# Antibody substitutions at a helical face of a DUF493 protein

The site on the DUF493 domain-containing protein from *Ceratopteris richardii* posed a problem of mixed chemistry. Its helices displayed aliphatic side chains among acidic and basic ones, with a strand and a loop alongside, so an antibody Fv had to cover nonpolar surface while accommodating charged neighbours. All structures and binding outcomes here were computed, and experiments might show otherwise.

Target sequence: MANGVDRSVEIIEGPEPGYFEVHVRCPKRPTVVELVIIAVERMSSRLYSLNLSMEPSISLSVVAKKAEGRTSEDLAILHDMLKALIDVP

Starting Fv: VH: QVQLQESGAGLVKPSETLSLTCGVAGGSISSHSWSWIRQPPGKGLEWIGEINKFRITVYNPSLKSRVTISVDTSKSQFSLKLSSVTAADTAVYYCARLNMEGGRTLYYDYWGQGTLVTVSS VL: DIQMTQSPSILSASVGDRVTITCRASQSIYKWLAWYQQKPGKAPTLVIYDASTLASGVPSRFSGTESGTEFTLTISSLQPDDFATYYCQQDMFPPVTFGQGTKLEIK

Co-folded model of the target and the binder:
């Protein structure tokens, strides 16, 4: 019966080397948008775009470039962190 | 080399606003994230909040709406305001830079010397 | 929030001793843990990052290890300069949290 609003995190690398996209959808909650952006920024040397829709729920997309020394494994960790963040009721 | 220096009033009356400024020399304020961290006398370190390269702020939930962190790039400074202070806010206040280069762990590579702020009833 | 539980709170030891300080995270933080040393009246200084990597200029008697959510700072042969308070810190995800600290005192 629950649903309506999905909780999802998707991270897509490329096509240019070092670039990645983060797509988060979740119900509205205090500070969740800020926490997602901070988590992505900590993996990044630059953020190129940020698209946010808050109605009826959060849909946030970020395009960024990995900071020096970050790898695909770090992005997998970021995925798990963001999933844990949005899975909180 | 980067140097950070806290400044502001060392004595604040209860219910008023604590206001501190961190001057940043020898580096680019716009390329890093910056934090305020405090330490009550004889106690441990408590993170207050952070402002990142994109002016997005995140604060410790325990301090919630009492905290404002801001940056002034033209003066190479960032600031802390903490409203409605009580004796519990008496602490040494540090400003610090988050290391954004290399490595996987994010850690504070430069700290100010710290400034004691006493809230006296 | 990720809680960091540090033990012991106070550790008394003599020069030459091997000492161990433990920090436990309330959830996985992978290797994203730093250790700081703080002497009275001074700001903290970095000892270890990435759980086990020595910061520049830190003596080789310091080492860090991790197993699951448990992290350990070890000083293999304690020197007079090592008496200080030690903090672990996670910064995998805000809010940034520190352990409660371990005061390492001369016995």
């Amino acid at each position: 019966m629950a649903n309506g609003v999905d909780r999802s995190v998707e991270i897509i690398e490329g096509p240019e080397p070092g670039y990645f996209e983060v797509h988060v959808r979740c119900p509205k909650r205090p500070t969740v948008v800020e926490l997602v952006i901070i988590a992505v920024e900590r993996m990044s040397s630059r953020l190129y775009s940020l698209n946010l829709s808050m109605e009826p729920s959060i849909s946030l997309s970020v395009v960024a470039k990995k900071a020096e020394g970050r790898t695909s494994e770090d992005l997998a960790i970021l995925h798990d962190m963001l999933k844990a963040l949005i899975d909180v009721p | 080399q980067v140097q950070l220096q806290e400044s502001g009033a060392g004595l604040v009356k209860p219910s008023e606003t604590l206001s501190l400024t961190c001057g940043v020399a020898g580096g680019s304020i716009s390329s890093h994230s910056w934090s305020w961290i405090r330490q009550p006398p004889g106690k441990g370190l408590e993170w207050i909040g952070e402002i990142n390269k994109f002016r997005i702020t995140v604060y410790n939930p325990s301090l919630k709406s009492r905290v404002t962190i801001s940056v002034d790039t033209s003066k190479s400074q960032f600031s802390l305001k903490l409203s409605s202070v009580t004796a519990a806010d008496t602490a040494v206040y540090y400003c610090a830079r988050l290391n954004m280069e290399g490595g996987r762990t994010l850690y504070y590579d430069y700290w100010g010397q710290g400034t004691l702020v006493t809230v006296s009833s | 929030d990720i809680q960091m539980t540090q033990s012991p709170s106070i550790l008394s030891a003599s020069v030459g001793d091997r000492v161990t300080i433990t920090c436990r995270a309330s959830q996985s933080i992978y290797k994203w843990l730093a250790w700081y040393q703080q002497k009275p009246g001074k700001a903290p200084t970095l000892v270890i990052y990435d759980a086990s990597t020595l910061a520049s200029g830190v003596p080789s008697r310091f080492s860090g290890t991790e197993s699951g959510t448990e992290f350990t700072l070890t000083i293999s042969s304690l020197q007079p300069d090592d008496f200080a308070t030690y903090y672990c810190q996670q910064d995998m995800f805000p809010p940034v949290t520190f352990g409660q600290g371990t005061k390492l005192e001369i016995k």

The prefixes H: and L: mark the binder's heavy and light chains, and unprefixed residues belong to the target. Numbering is sequential along each chain and follows no antibody scheme. Each step was built on and compared with the best design so far, called the reference.

## CDR-H2 and CDR-L3 against the helices

The first step combined H:V58F/L:F93Q. H:V58 had rested against E34 and I38, and L:F93 against L35, A39, M81 and L85. Upon these substitutions, the complex was predicted to form less readily, and neither was kept. No reliable pose emerged. Added bulk at H:58 or a polar amide on the nonpolar patch could have been responsible.

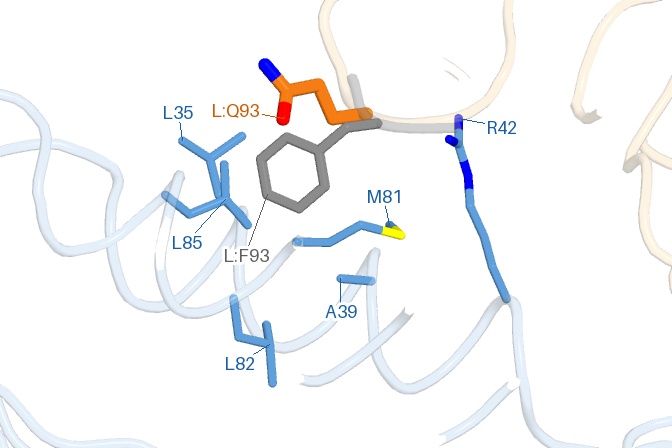
L:F93Q near L35, A39, M81 and L85, with the old side chain gray, the new one orange and target residues blue. The close-ups each come from a single predicted structure, whose polar contacts are dashed; some don't hold up in repeat predictions, and the text doesn't count them.

H:V58I lengthened the same valine, beside E34 and I38, by one carbon. The computed outcome for target engagement was essentially no change, so valine stayed. Isoleucine touched T31, L35 and I38, while L:F93 lost L35 and A39, suggesting that packing was merely redistributed.

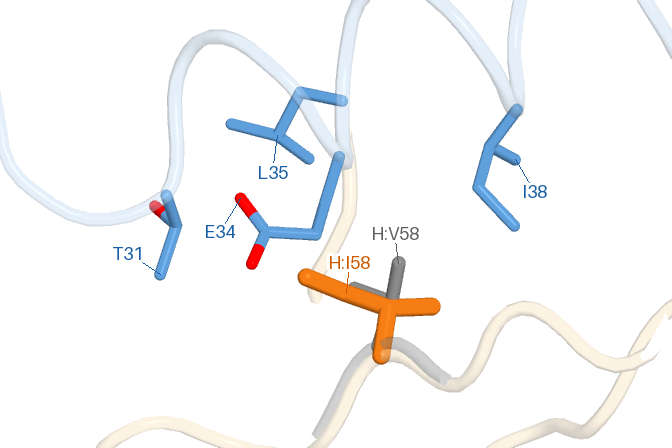
H:V58I with T31, E34, L35 and I38.

H:E50R reversed the charge of a glutamate that lay near E41 and formed a salt bridge with R42. Predicted binding trailed that of the reference, which was retained. The variant could not be placed with confidence, but repulsion from R42 plausibly outweighed any attraction to E41.

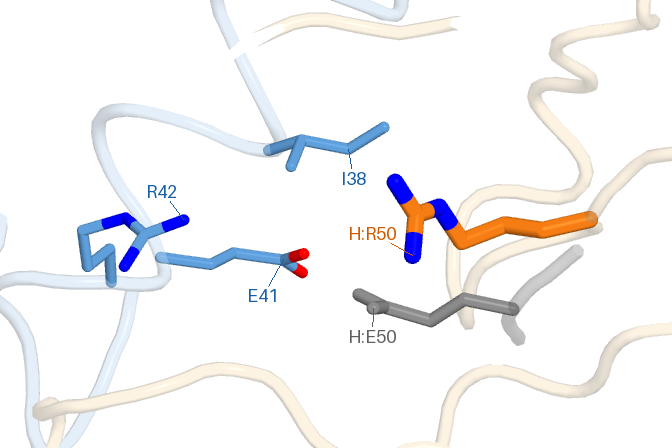
H:E50R with I38, E41 and R42.

## CDR-H3 by the target loop, with CDR-L3

H:R104E replaced an arginine that paired with D74 and hydrogen-bonded through its backbone to R70. Grafting it onto the reference loosened the modelled grip, and it was dropped. Its pose was uncertain, though a carboxylate would be expected to repel D74.

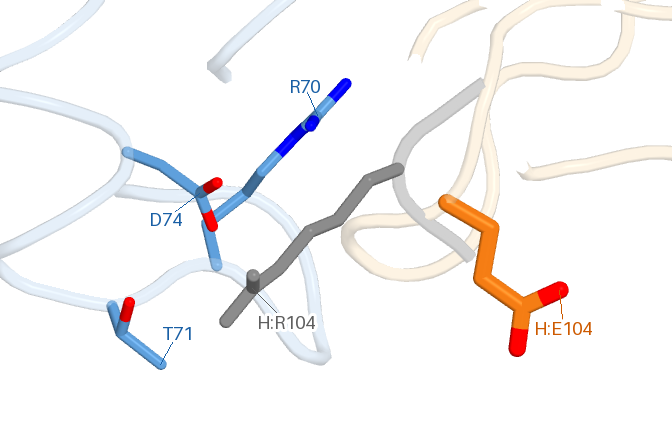
H:R104E laid onto the earlier design's pose, with R70, T71 and D74.

H:R104Y/L:F93W changed that arginine together with the phenylalanine on L35, A39, M81 and L85. Per the model, the pair probably lowered affinity, and the reference stood. Without a dependable pose or separate variants, loss of the charge could not be distinguished from crowding by tryptophan.

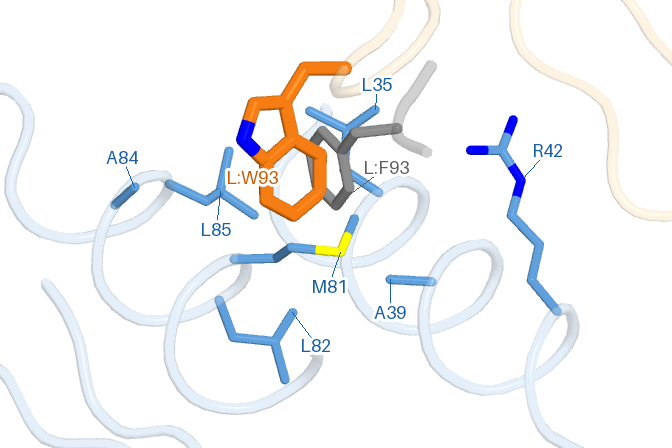
L:F93W with L35, A39, M81, A84 and L85.

## The strand edge and the helix around I77

H:F54Y/L:M92Y altered a phenylalanine lying on E41 and L47 and a methionine touching M81. With this pair, the binder was expected to bind more tightly, and it became the reference. H:Y54 kept the ring's contacts and added a hydrogen bond to the L47 backbone, while L:Y92 covered I77 as well as M81. Elsewhere, H:R104 gained a salt bridge to E73, and H:K53, L:F93 and L:P94 lost some packing. Either tyrosine, or both, could have supplied the benefit.

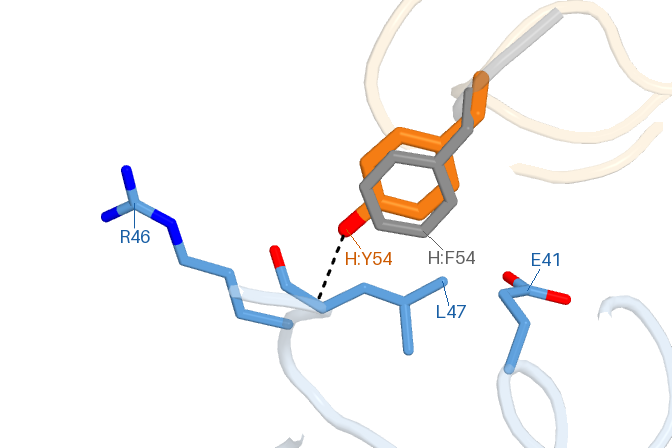
H:F54Y with E41, R46 and L47.

L:Y30F removed the hydroxyl from a CDR-L1 tyrosine that leaned on I77 and hydrogen-bonded to D80. The complex was predicted to form less readily, so tyrosine remained. Phenylalanine still reached I77, which pointed to the missing D80 bond as the cost.

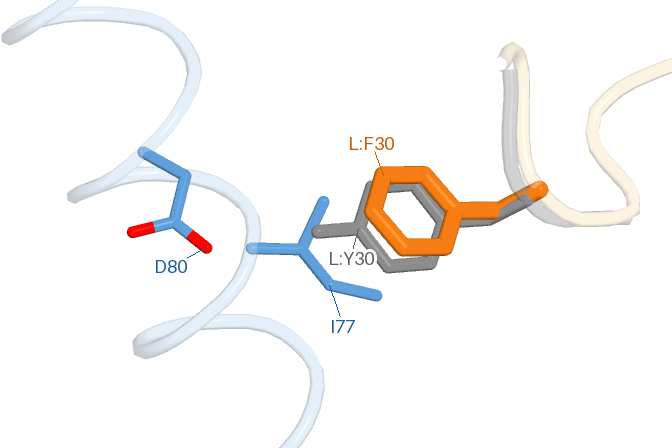
L:Y30F with I77 and D80.

H:Y54M/L:P94S replaced the tyrosine at E41 and L47 and a proline touching L35. The computed outcome was a large loss of engagement, and the pair was discarded. No trustworthy pose was obtained. Methionine lacked the hydroxyl that bonded to L47, and serine may have made CDR-L3 more flexible, but neither effect was isolated.

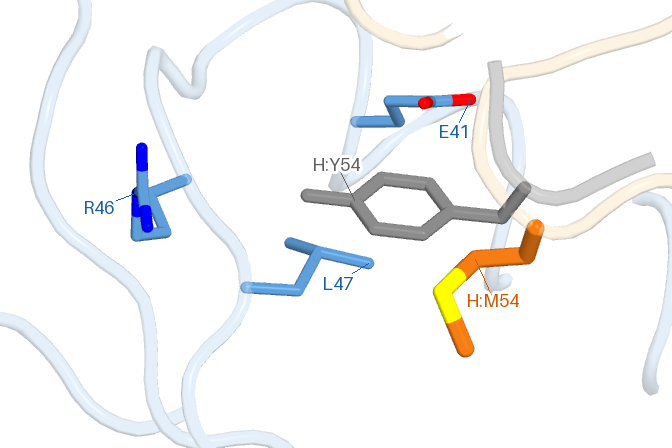
H:Y54M with E41, R46 and L47.

## The loops around R42 and R70

H:R104N put a neutral amide in place of the arginine, which now engaged R70, E73 and D74. Modelled binding fell behind that of the reference, and arginine was kept. Asparagine preserved the backbone bond to R70 without the salt bridges, and L:W32 shifted from M81 to R70. Together with H:R104E, this suggested that positive charge helped in this arrangement of the loop.

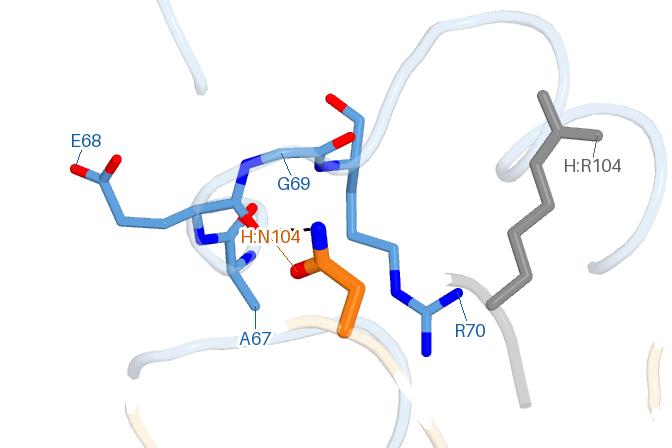
H:R104N with A67, E68, G69 and R70, the old binder laid onto the new pose.

H:L106P exchanged a CDR-H3 leucine that lay against R42. Grafting it onto the reference greatly improved the predicted grip, and it was carried forward. Proline still touched R42, while the H:G103 backbone gained hydrogen bonds to R70 and the E68 backbone, and H:N52 bonded to E41. H:R104 lost its salt bridges, so these were apparently dispensable here. Because proline restricts backbone rotation, it may have held CDR-H3 in a shape suited to the target loop.

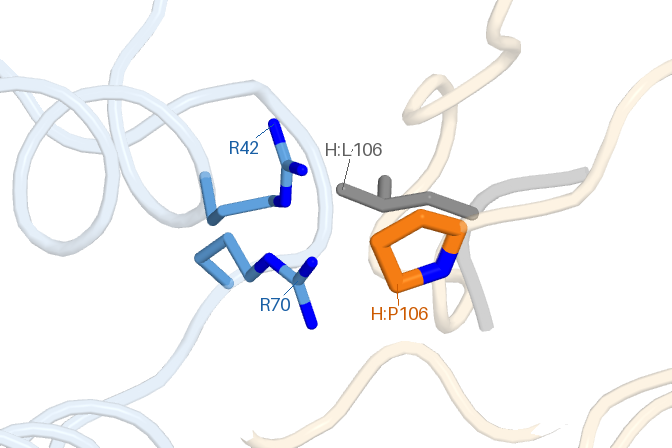
H:L106P with R42 and R70.

H:T105S trimmed a threonine that only grazed R70. Per the model, it probably did not alter affinity, and it was not adopted. Serine made no lasting target contact, consistent with a side chain that contributed little.

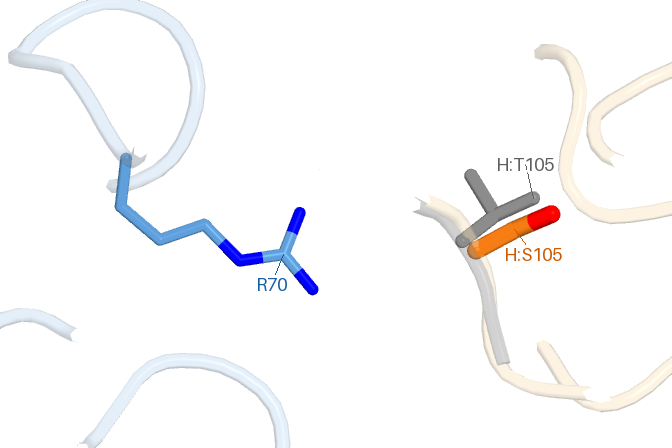
H:T105S with R70.

L:D91N neutralised an aspartate salt-bridged to R42. The binder was expected to bind about as tightly, and aspartate stayed. Asparagine hydrogen-bonded to R42 through its side chain and backbone, which may have compensated for the charge, although the bond from H:N52 to E41 disappeared.

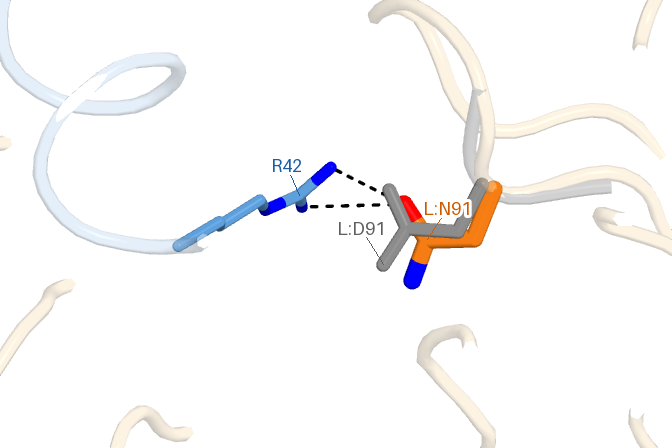
L:D91N with R42.

H:M100H/H:G103S changed a methionine resting on R42 and the glycine bonded to E68 and R70. The modelled complex formed about as readily, leaving the reference in place. Histidine retained R42 and bonded to the backbones of E41 and S44, and both new residues made backbone bonds to R70. The bond to E68 was lost, as was that from H:N52 to E41, so gains and losses may have cancelled.

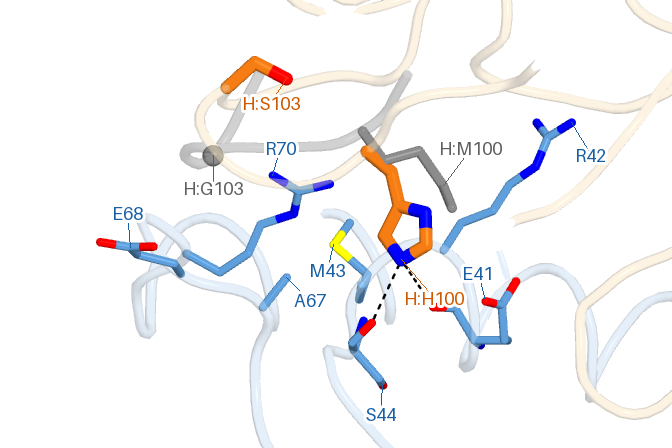
H:M100H/H:G103S with E41, R42, S44, E68 and R70.

H:P106I placed a branched aliphatic residue where proline met R42. The predicted outcome was a large loss of engagement, and proline was retained. Isoleucine also touched R42 and H:R104 regained D74, but H:G103 lost its bond to E68. Contact with R42 alone thus seemed insufficient.

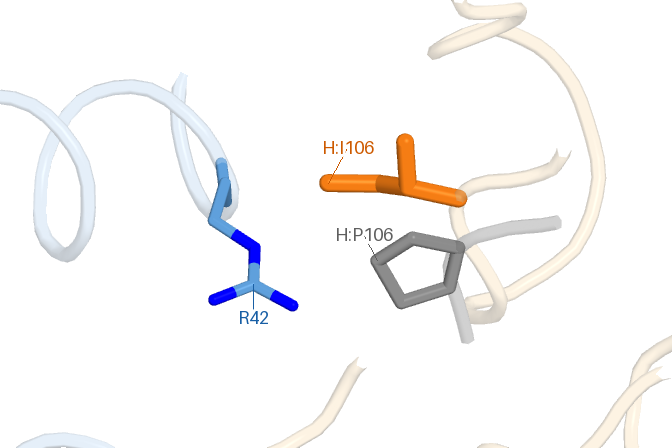
H:P106I with R42.

H:P106K swapped the same proline on R42 for a flexible, charged residue. Computed binding trailed far behind that of the reference, which again stood. Lysine packed against R42 and bonded to its backbone, yet H:G103 once more lost E68. Since H:M100H/H:G103S had tolerated losing that bond, the likelier shortcoming shared by leucine, isoleucine and lysine was the absence of proline's backbone constraint.

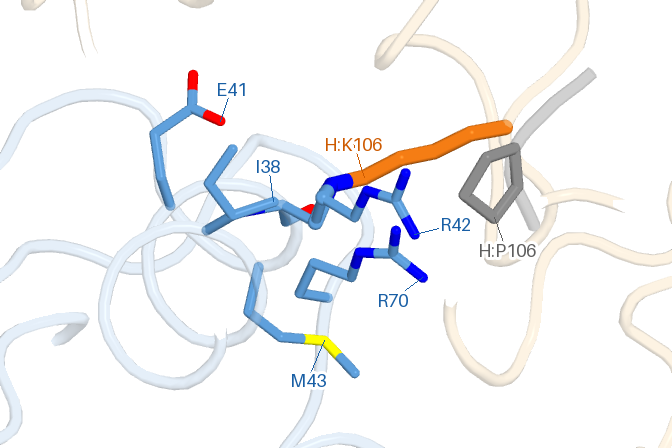
H:P106K with I38, E41, R42, M43 and R70.

## CDR-L3 at the nonpolar patch

L:F93L replaced the phenylalanine, which by then contacted A84 and L85. Introducing it improved the modelled grip, and the variant became the reference. Leucine kept those contacts and also reached M81, suggesting that a smaller nonpolar side chain fitted this helix more closely. The earlier glutamine and tryptophan variants were compatible with that reading, though each carried a second substitution.

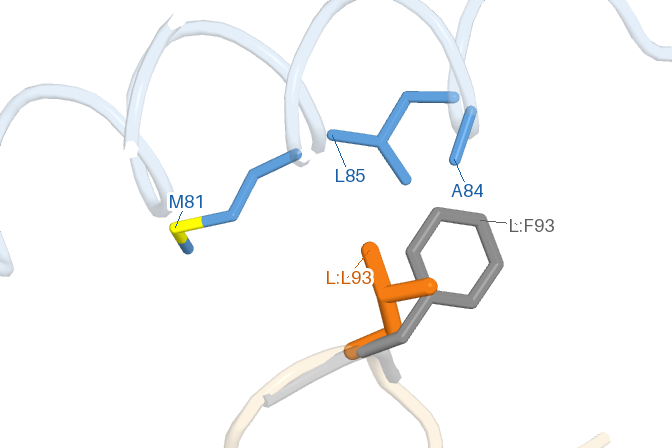
L:F93L with M81, A84 and L85.

## The whole interface

The best design overall carried H:F54Y/H:L106P/L:M92Y/L:F93L. It was predicted to bind far better than the starting Fv, and its interface was modelled with confidence.

Final Fv: VH: QVQLQESGAGLVKPSETLSLTCGVAGGSISSHSWSWIRQPPGKGLEWIGEINKYRITVYNPSLKSRVTISVDTSKSQFSLKLSSVTAADTAVYYCARLNMEGGRTPYYDYWGQGTLVTVSS VL: DIQMTQSPSILSASVGDRVTITCRASQSIYKWLAWYQQKPGKAPTLVIYDASTLASGVPSRFSGTESGTEFTLTISSLQPDDFATYYCQQDYLPPVTFGQGTKLEIK

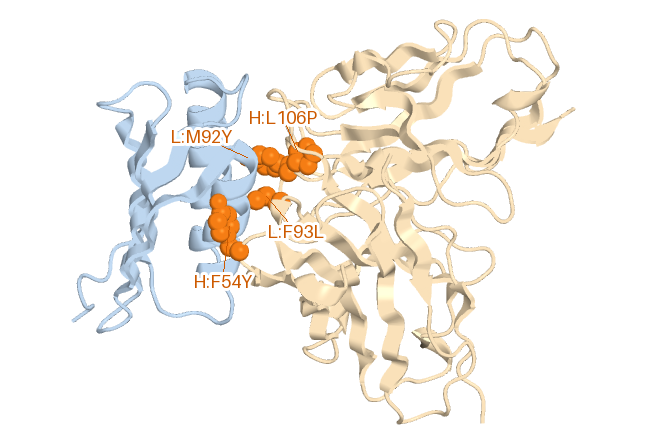
The final complex, with the target pale blue, the binder pale orange and side chains that differ from the start as orange spheres.

The predictions most strongly favored proline at H:106, next to R42, with the nearby CDR-H3 backbone bonded to E68 and R70. Around R42 they preferred glutamate over arginine at H:50 and accepted either acid or amide at L:91. On the helix from I77 to L85, they favored a hydroxyl-bearing ring at L:30 and a compact hydrophobe at L:93. Tyrosines at H:54 and L:92 were favored as a pair, reaching the L47 backbone and the I77 and M81 surface respectively. Valine or isoleucine served at H:58 against I38, and H:105 tolerated serine.

The predictions argued against replacing H:P106, removing the L:Y30 hydroxyl or reversing the charge at H:50. They also disfavored glutamate or asparagine at H:104, at least before the proline was present. With less certainty about the individual substitutions, they argued against a large ring at H:58, a polar or bulkier residue at L:93, and giving up H:Y54 and L:P94 together.